# A minibinder against Kelch-like ECH-associated protein

The starting design was a helical minibinder of 65 residues, set against Kelch-like ECH-associated protein from Protostomia.

Target sequence: MSMPRHRVGVAVMDGLLYAVGGSEGPKYHSSVECYDPETDRWTMVKQMHYKRLAVGVAVVNRLLYAIGGYDGVERLKCAECYHPENNEWTMIAPLNIQRSGAGVAAINQYIYVVGGYDGESQLNSVERYDTENDIWQFVCPMRKARSALSITVLDCKIYAMGGYDGENFLTDVEIYDPATNSWEDGVPLTSGRSGHASAICFHPPCAERCTVLAKPECSTSK

Starting binder: SKEYKNLTISEAVDLGVKEALKEKTSEEAYKLIAEISKALDPEKRNFVAALLQAKYLEKIRELNN

The predicted pose of the binder on its target:
Amino acid sequence: MSMPRHRVGVAVMDGLLYAVGGSEGPKYHSSVECYDPETDRWTMVKQMHYKRLAVGVAVVNRLLYAIGGYDGVERLKCAECYHPENNEWTMIAPLNIQRSGAGVAAINQYIYVVGGYDGESQLNSVERYDTENDIWQFVCPMRKARSALSITVLDCKIYAMGGYDGENFLTDVEIYDPATNSWEDGVPLTSGRSGHASAICFHPPCAERCTVLAKPECSTSK
Amino acid sequence: SKEYKNLTISEAVDLGVKEALKEKTSEEAYKLIAEISKALDPEKRNFVAALLQAKYLEKIRELNN
Repeated sequence: MSMPRHRVGVAVMDGLLYAVGGSEGPKYHSSVECYDPETDRWTMVKQMHYKRLAVGVAVVNRLLYAIGGYDGVERLKCAECYHPENNEWTMIAPLNIQRSGAGVAAINQYIYVVGGYDGESQLNSVERYDTENDIWQFVCPMRKARSALSITVLDCKIYAMGGYDGENFLTDVEIYDPATNSWEDGVPLTSGRSGHASAICFHPPCAERCTVLAKPECSTSK
Repeated sequence: SKEYKNLTISEAVDLGVKEALKEKTSEEAYKLIAEISKALDPEKRNFVAALLQAKYLEKIRELNN
């Protein structure tokens, strides 16, 4: 990267790596850099509308999404989408709950945003974004509130691993099945994880051609 | 581990994808991707892992279609 970026969002789209937002000490970035492994070069692309630390990032249908985060003042509900063909960021529908340090996964046309921190408490709530209709919808919440968790998608299920609950680092794993809109316990980790996954993220986990409930009903009021 | 140390990021990604495609399950492939990434320079580790994972998934999608 051409500049330090702590708690940066990282995604890969069309073989290019995007480093989204983050911070350098008291400086919070709205800037975005793109790395081309073929040329070994970093290039600045259009900056986001908002500064975003601990930002959720996802790629669906060759578009890059930057969701929530912390701007140095408050946790954000706003989200935006990057269109590489015209180098522009467009605002999308906001989250229902402001979140930083959430886990992010893509399944089919949906982006799932899992847990995070709202500025007062860690969150167990989960929202999904319908990229085709520009709508956020709550789905079944996790059993435990967590921020700075790790996410993996395996066999069309979302694994939410570790994180911080406001008091302890967790070793628990919860597994979401989008076909049933339910969470179940998984095999625990050997140690808790906090902070490290949200600072420099891998390419957000994704899956396609998965069975997903079209209208999940879960009563969440966070 | 020394085999990956002197490679460019592009070369490490291509070699890693080739090796990951030999594994029978996605879980085994992701474990191998993590091991390859761990063998690299720490400052490049997360970038290589992200690129490797993305390219591996792209290749799996092509093979399954």

Helix 3 supplied most of the interface. Its F47, L51 and A54 covered a hydrophobic target patch including V12, L17, Y35 and W42, while its N46, A49 and A50 met target F202. Binder I9 on helix 1 leaned on target Y35, and binder E27 on helix 2 on target L154. All structures and binding changes here were computed, and none was checked by experiment.

## Variant 1: S10->K and N46->I

Computed binding went up with S10->K and N46->I, and both were kept. Binder position 46 moved from target F202 to V10, where a hydrophobic side chain plausibly fitted better than an amide. Binder K10, like the serine, only grazed target P37 and E38. Neither mutation was tested alone.

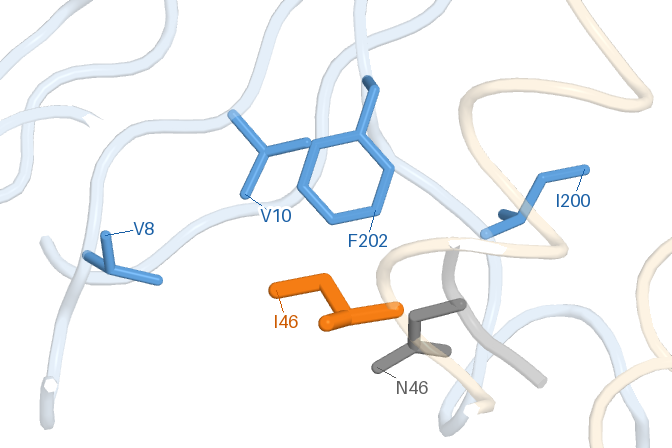
N46->I near target V10 and F202, with the old side chain gray, the new one orange and target residues blue. Throughout, dashed lines are the polar contacts of just the one model drawn; the text counts only contacts that most of the models share.

## Variant 2: I9->Y and A50->I

I9->Y with A50->I sent computed binding sharply down, leaving no reliable model of the complex. Binder I9 had rested on target Y35, and A50 had faced target V10, V12, L17 and F202. Larger side chains may have crowded either site.

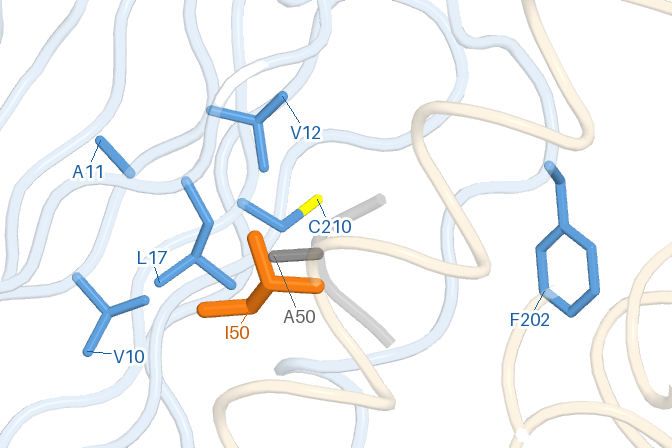
A50->I among target V10, V12, L17 and F202.

## Variant 3: I9->V and Q53->F

After I9->V and Q53->F, computed binding stayed about level, so neither was kept. The smaller valine still reached target Y35, and binder position 53 traded target F202 for H203. Binder Y30 gained a hydrogen bond to the target V153 backbone, with no net benefit.

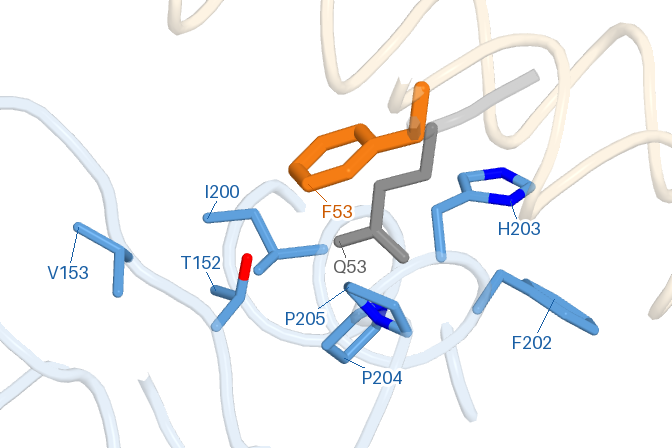
Q53->F beside target F202, H203 and P204.

## Variant 4: K31->L, F47->W and L51->V

With K31->L, F47->W and L51->V, computed binding went far down, and the binder's placement became uncertain. Binder K31 had lacked a steady partner, but F47 and L51 had both covered target L17 and its neighbours. Enlarging one while shrinking the other may have spoiled that fit.

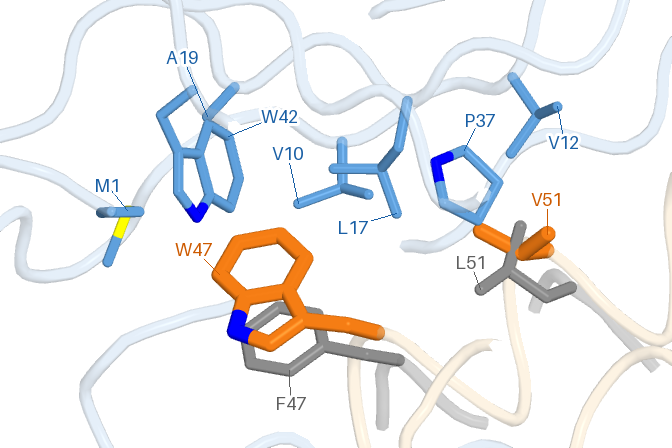
F47->W and L51->V with target V12, L17 and W42.

## Variant 5: I46->L and F47->Y

I46->L and F47->Y left computed binding essentially unchanged and were not retained. Leucine held the contact with target V10, while tyrosine kept target V10, L17 and W42 but lost M1. These conservative swaps apparently covered the patch about equally well.

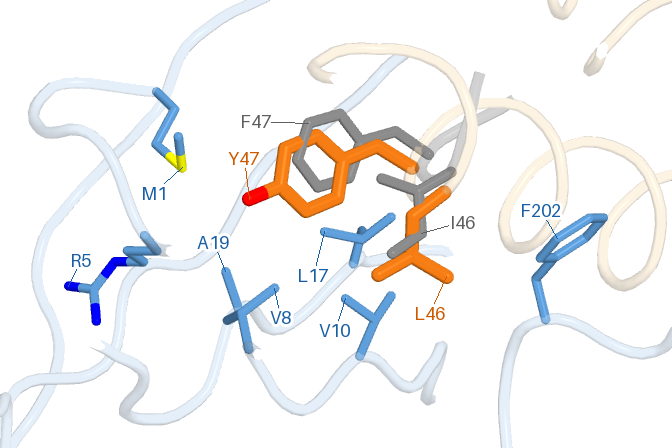
F47->Y and I46->L near target M1, V10 and L17.

## Variant 6: I46->F and L57->R

Computed binding went down with I46->F and L57->R. Phenylalanine lost target V10 and found no steady replacement. Binder L57 had lain against target P204, which arginine only brushed. Either loss of nonpolar contact could explain the decline.

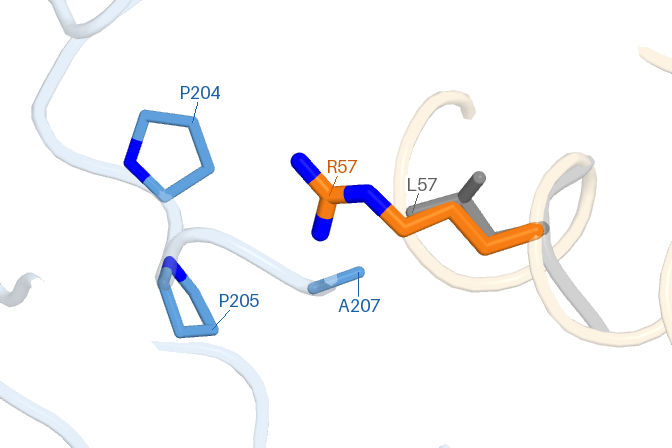
L57->R near target P204, P205 and A207, with the old binder laid onto the new pose.

## Variant 7: I9->F, E27->L and I46->W

Together, I9->F, E27->L and I46->W drove computed binding steeply down. The old residues had met target Y35, L154 (lightly) and V10, respectively. No dependable structure emerged, so contacts could not show which mutation did the damage.

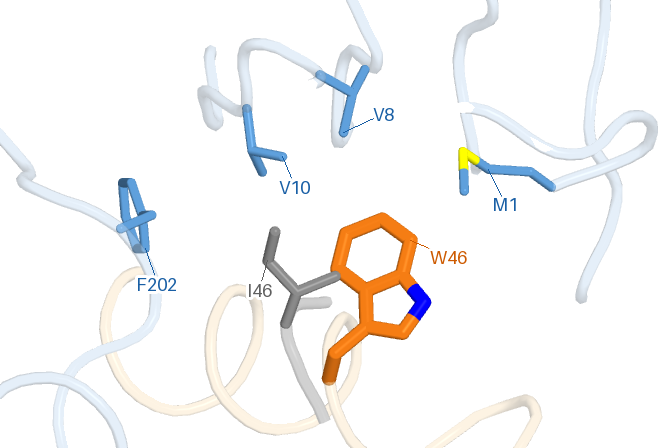
I46->W with target M1, V8, V10 and F202.

## Variant 8: F47->I and A49->F

F47->I and A49->F took computed binding far up, replacing variant 1 as the best design so far. Binder I47 kept target L17 and W42, left M1 and V10, and reached Y35. Binder A49 had skimmed target A199, whereas F49 had no steady partner. The binder shifted, and its Y30 hydrogen-bonded to the target V153 backbone. Better overall seating may explain the gain, since that bond had also appeared in variant 3.

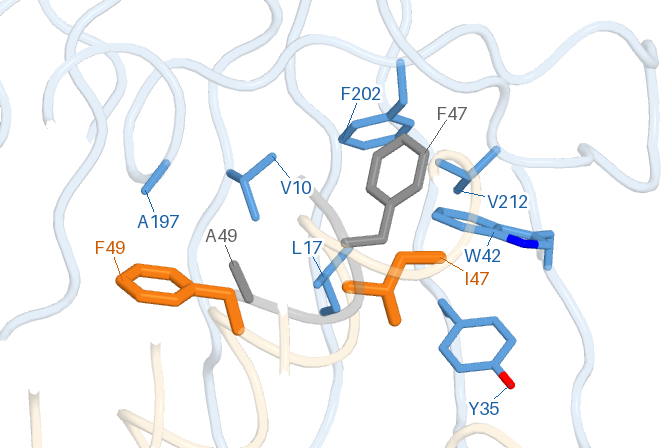
F47->I and A49->F with target L17, Y35, W42 and F202.

## Variant 9: K10->Y, E43->I and A54->F

Computed binding fell heavily with K10->Y, E43->I and A54->F, and no trustworthy arrangement remained. Binder K10 had lain against target E38, E43 had grazed target V212, and A54 had sat on target V12. A ring may not have fitted where alanine's methyl did, though the other mutations could have contributed.

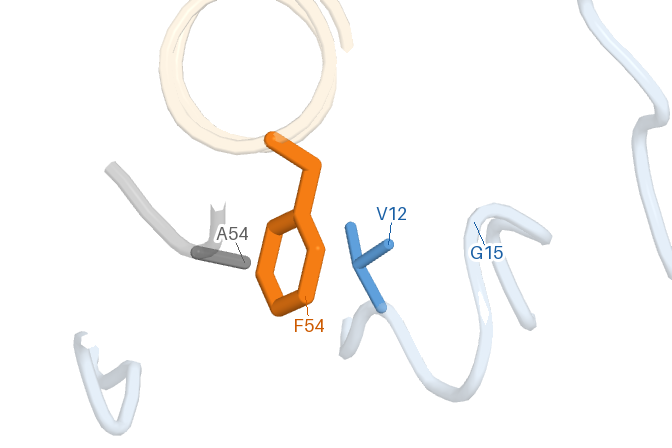
A54->F beside target V12 and G15.

## Variant 10: I9->L and Y30->F

I9->L and Y30->F brought computed binding down. Leucine kept target Y35 and added W42, although binder I47 lost its own contact with Y35. Lacking the hydroxyl, binder F30 could not bond to the target V153 backbone, and it also left L154. That loss probably contributed.

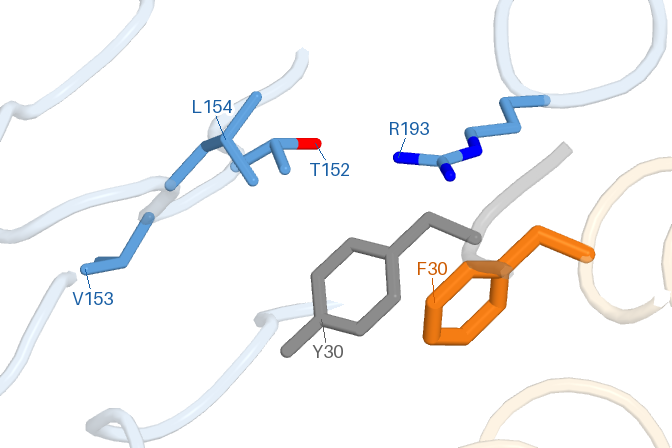
Y30->F near target T152, V153 and L154.

## Variant 11: P42->F, E43->A and I46->W

With P42->F, E43->A and I46->W, computed binding went up, giving a new best design so far. Binder I46 had reached only target V10, but W46 also met L17, W42 and the loop from F202 to P205. Binder E27 gained a hydrogen bond to the target G195 backbone. Binder F42 and A43 had no steady partners, so the broad indole ring was the likeliest contributor, though it was not isolated. The same tryptophan had accompanied a steep fall in variant 7, suggesting that the surrounding sequence mattered.

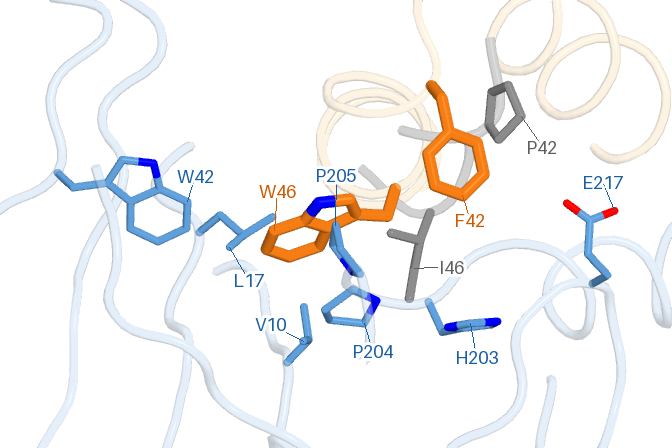
I46->W and P42->F with target V10, L17, W42 and H203 to P205.

## Variant 12: I9->A, L51->V and A54->L

A large drop in computed binding followed I9->A, L51->V and A54->L, and the binder could not be placed reliably. Shortening binder I9 and L51 may have uncovered target Y35, which both had touched, while leucine may have crowded target V12.

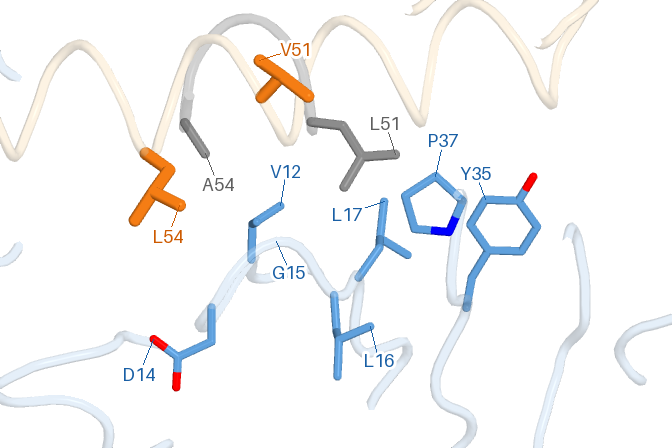
L51->V and A54->L near target V12, L17 and Y35, with the variant laid onto the earlier design's pose.

## Variant 13: W46->I and L51->F

W46->I and L51->F pushed computed binding far down. Of tryptophan's target partners, isoleucine retained only P204 and P205. Binder F51 added target G15 and L16 to leucine's contacts, but binder Y30 lost its backbone hydrogen bond. Touching more residues at one position apparently did not offset the losses elsewhere.

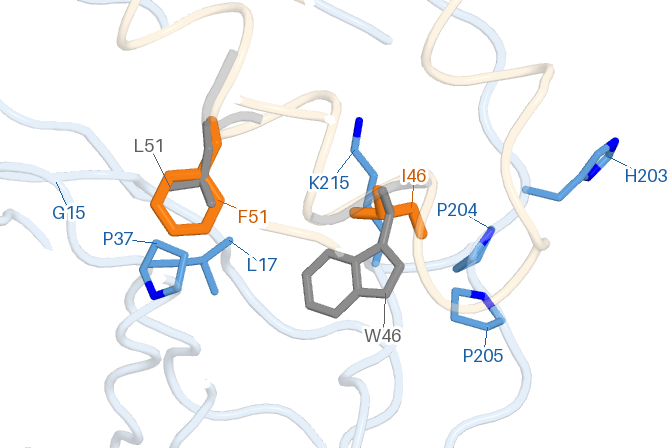
L51->F and W46->I with target G15, L17, P204 and P205.

## Variant 14: F42->P, W46->I and F49->Y

Computed binding declined with F42->P, W46->I and F49->Y. Binder position 42 still had no steady partner, and position 46 retreated to target V10 alone. Binder F49 had settled against target S198, A199 and F202 in the best design so far, whereas tyrosine met C201 instead. Reduced coverage of this region was a plausible cause.

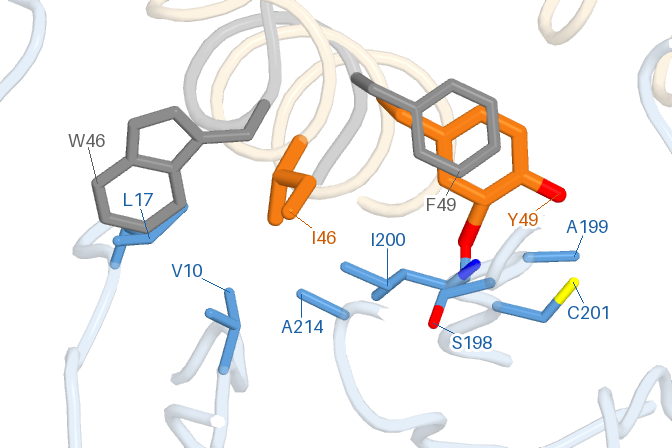
W46->I and F49->Y near target V10, S198, A199 and C201.

## Variant 15: Y30->F and F49->E

Pairing Y30->F with F49->E moved computed binding down. Binder F30 touched target L154 and F202 but lost the bond to V153. Glutamate, a charged substitute for a nonpolar ring, scarcely reached target S198. Binder E27 also lost its hydrogen bonds to target G195 and H196, so the cost may have been spread across helices 2 and 3.

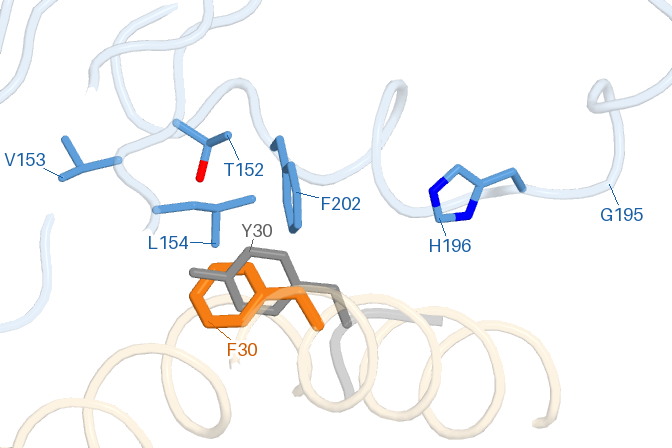
Y30->F among target V153, L154, G195 and F202.

## Variant 16: K10->Y and F49->K

K10->Y and F49->K sent computed binding a long way down. Tyrosine stayed against target P37 and E38 but could not form lysine's salt bridge with E38. Binder K49 gave up the ring's contacts and only brushed target I200, while binder E27 lost target L154 and G195. Both mutations may have contributed.

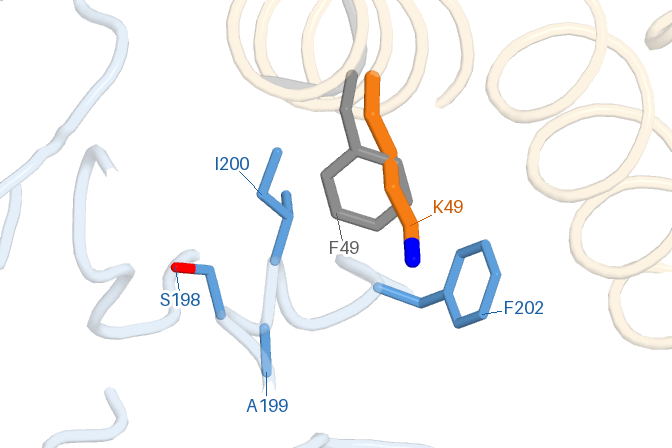
F49->K near target S198, A199, I200 and F202.

## The final design

Variant 11 was the best overall, with computed binding far above the start. It carried S10->K, P42->F, E43->A, N46->W, F47->I and A49->F, and its interface was predicted with confidence.

Final binder: SKEYKNLTIKEAVDLGVKEALKEKTSEEAYKLIAEISKALDFAKRWIVFALLQAKYLEKIRELNN

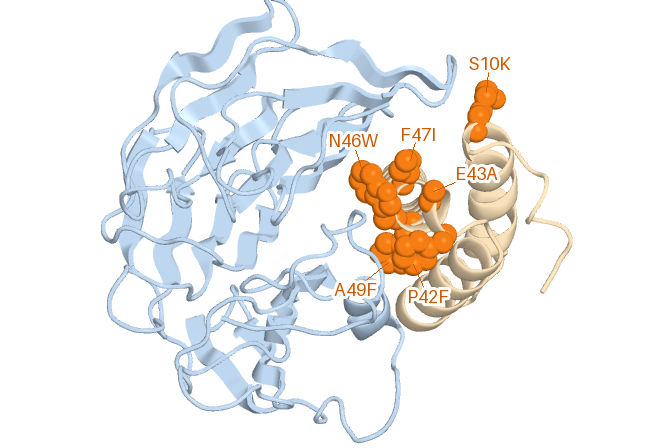
The final complex, with the target pale blue, the binder pale orange and side chains that differ from the start as orange spheres.

## What this target wants from a binder

The predictions favored a hydrophobic centre with closely matched side-chain sizes. Aliphatic binder residues I9, I47 and L51 gathered on target Y35, and small A54 sat on target V12. In that setting, binder W46 spanned from target V10, L17 and W42 to the F202 loop, while binder F49 covered target S198, A199 and F202.

Around this centre, they favored specific polar partners: binder K10 for the negative charge of target E38, the hydroxyl of binder Y30 for the target V153 backbone, and binder E27 for target G195 and H196.

In the binder, they disfavored aromatics or alanine at position 9, charge at 49, more bulk at 50 or 54, valine or phenylalanine at 51, tyrosine at 10, and loss of the Y30 hydroxyl. Every variant combined mutations, so each of these preferences remains an inference.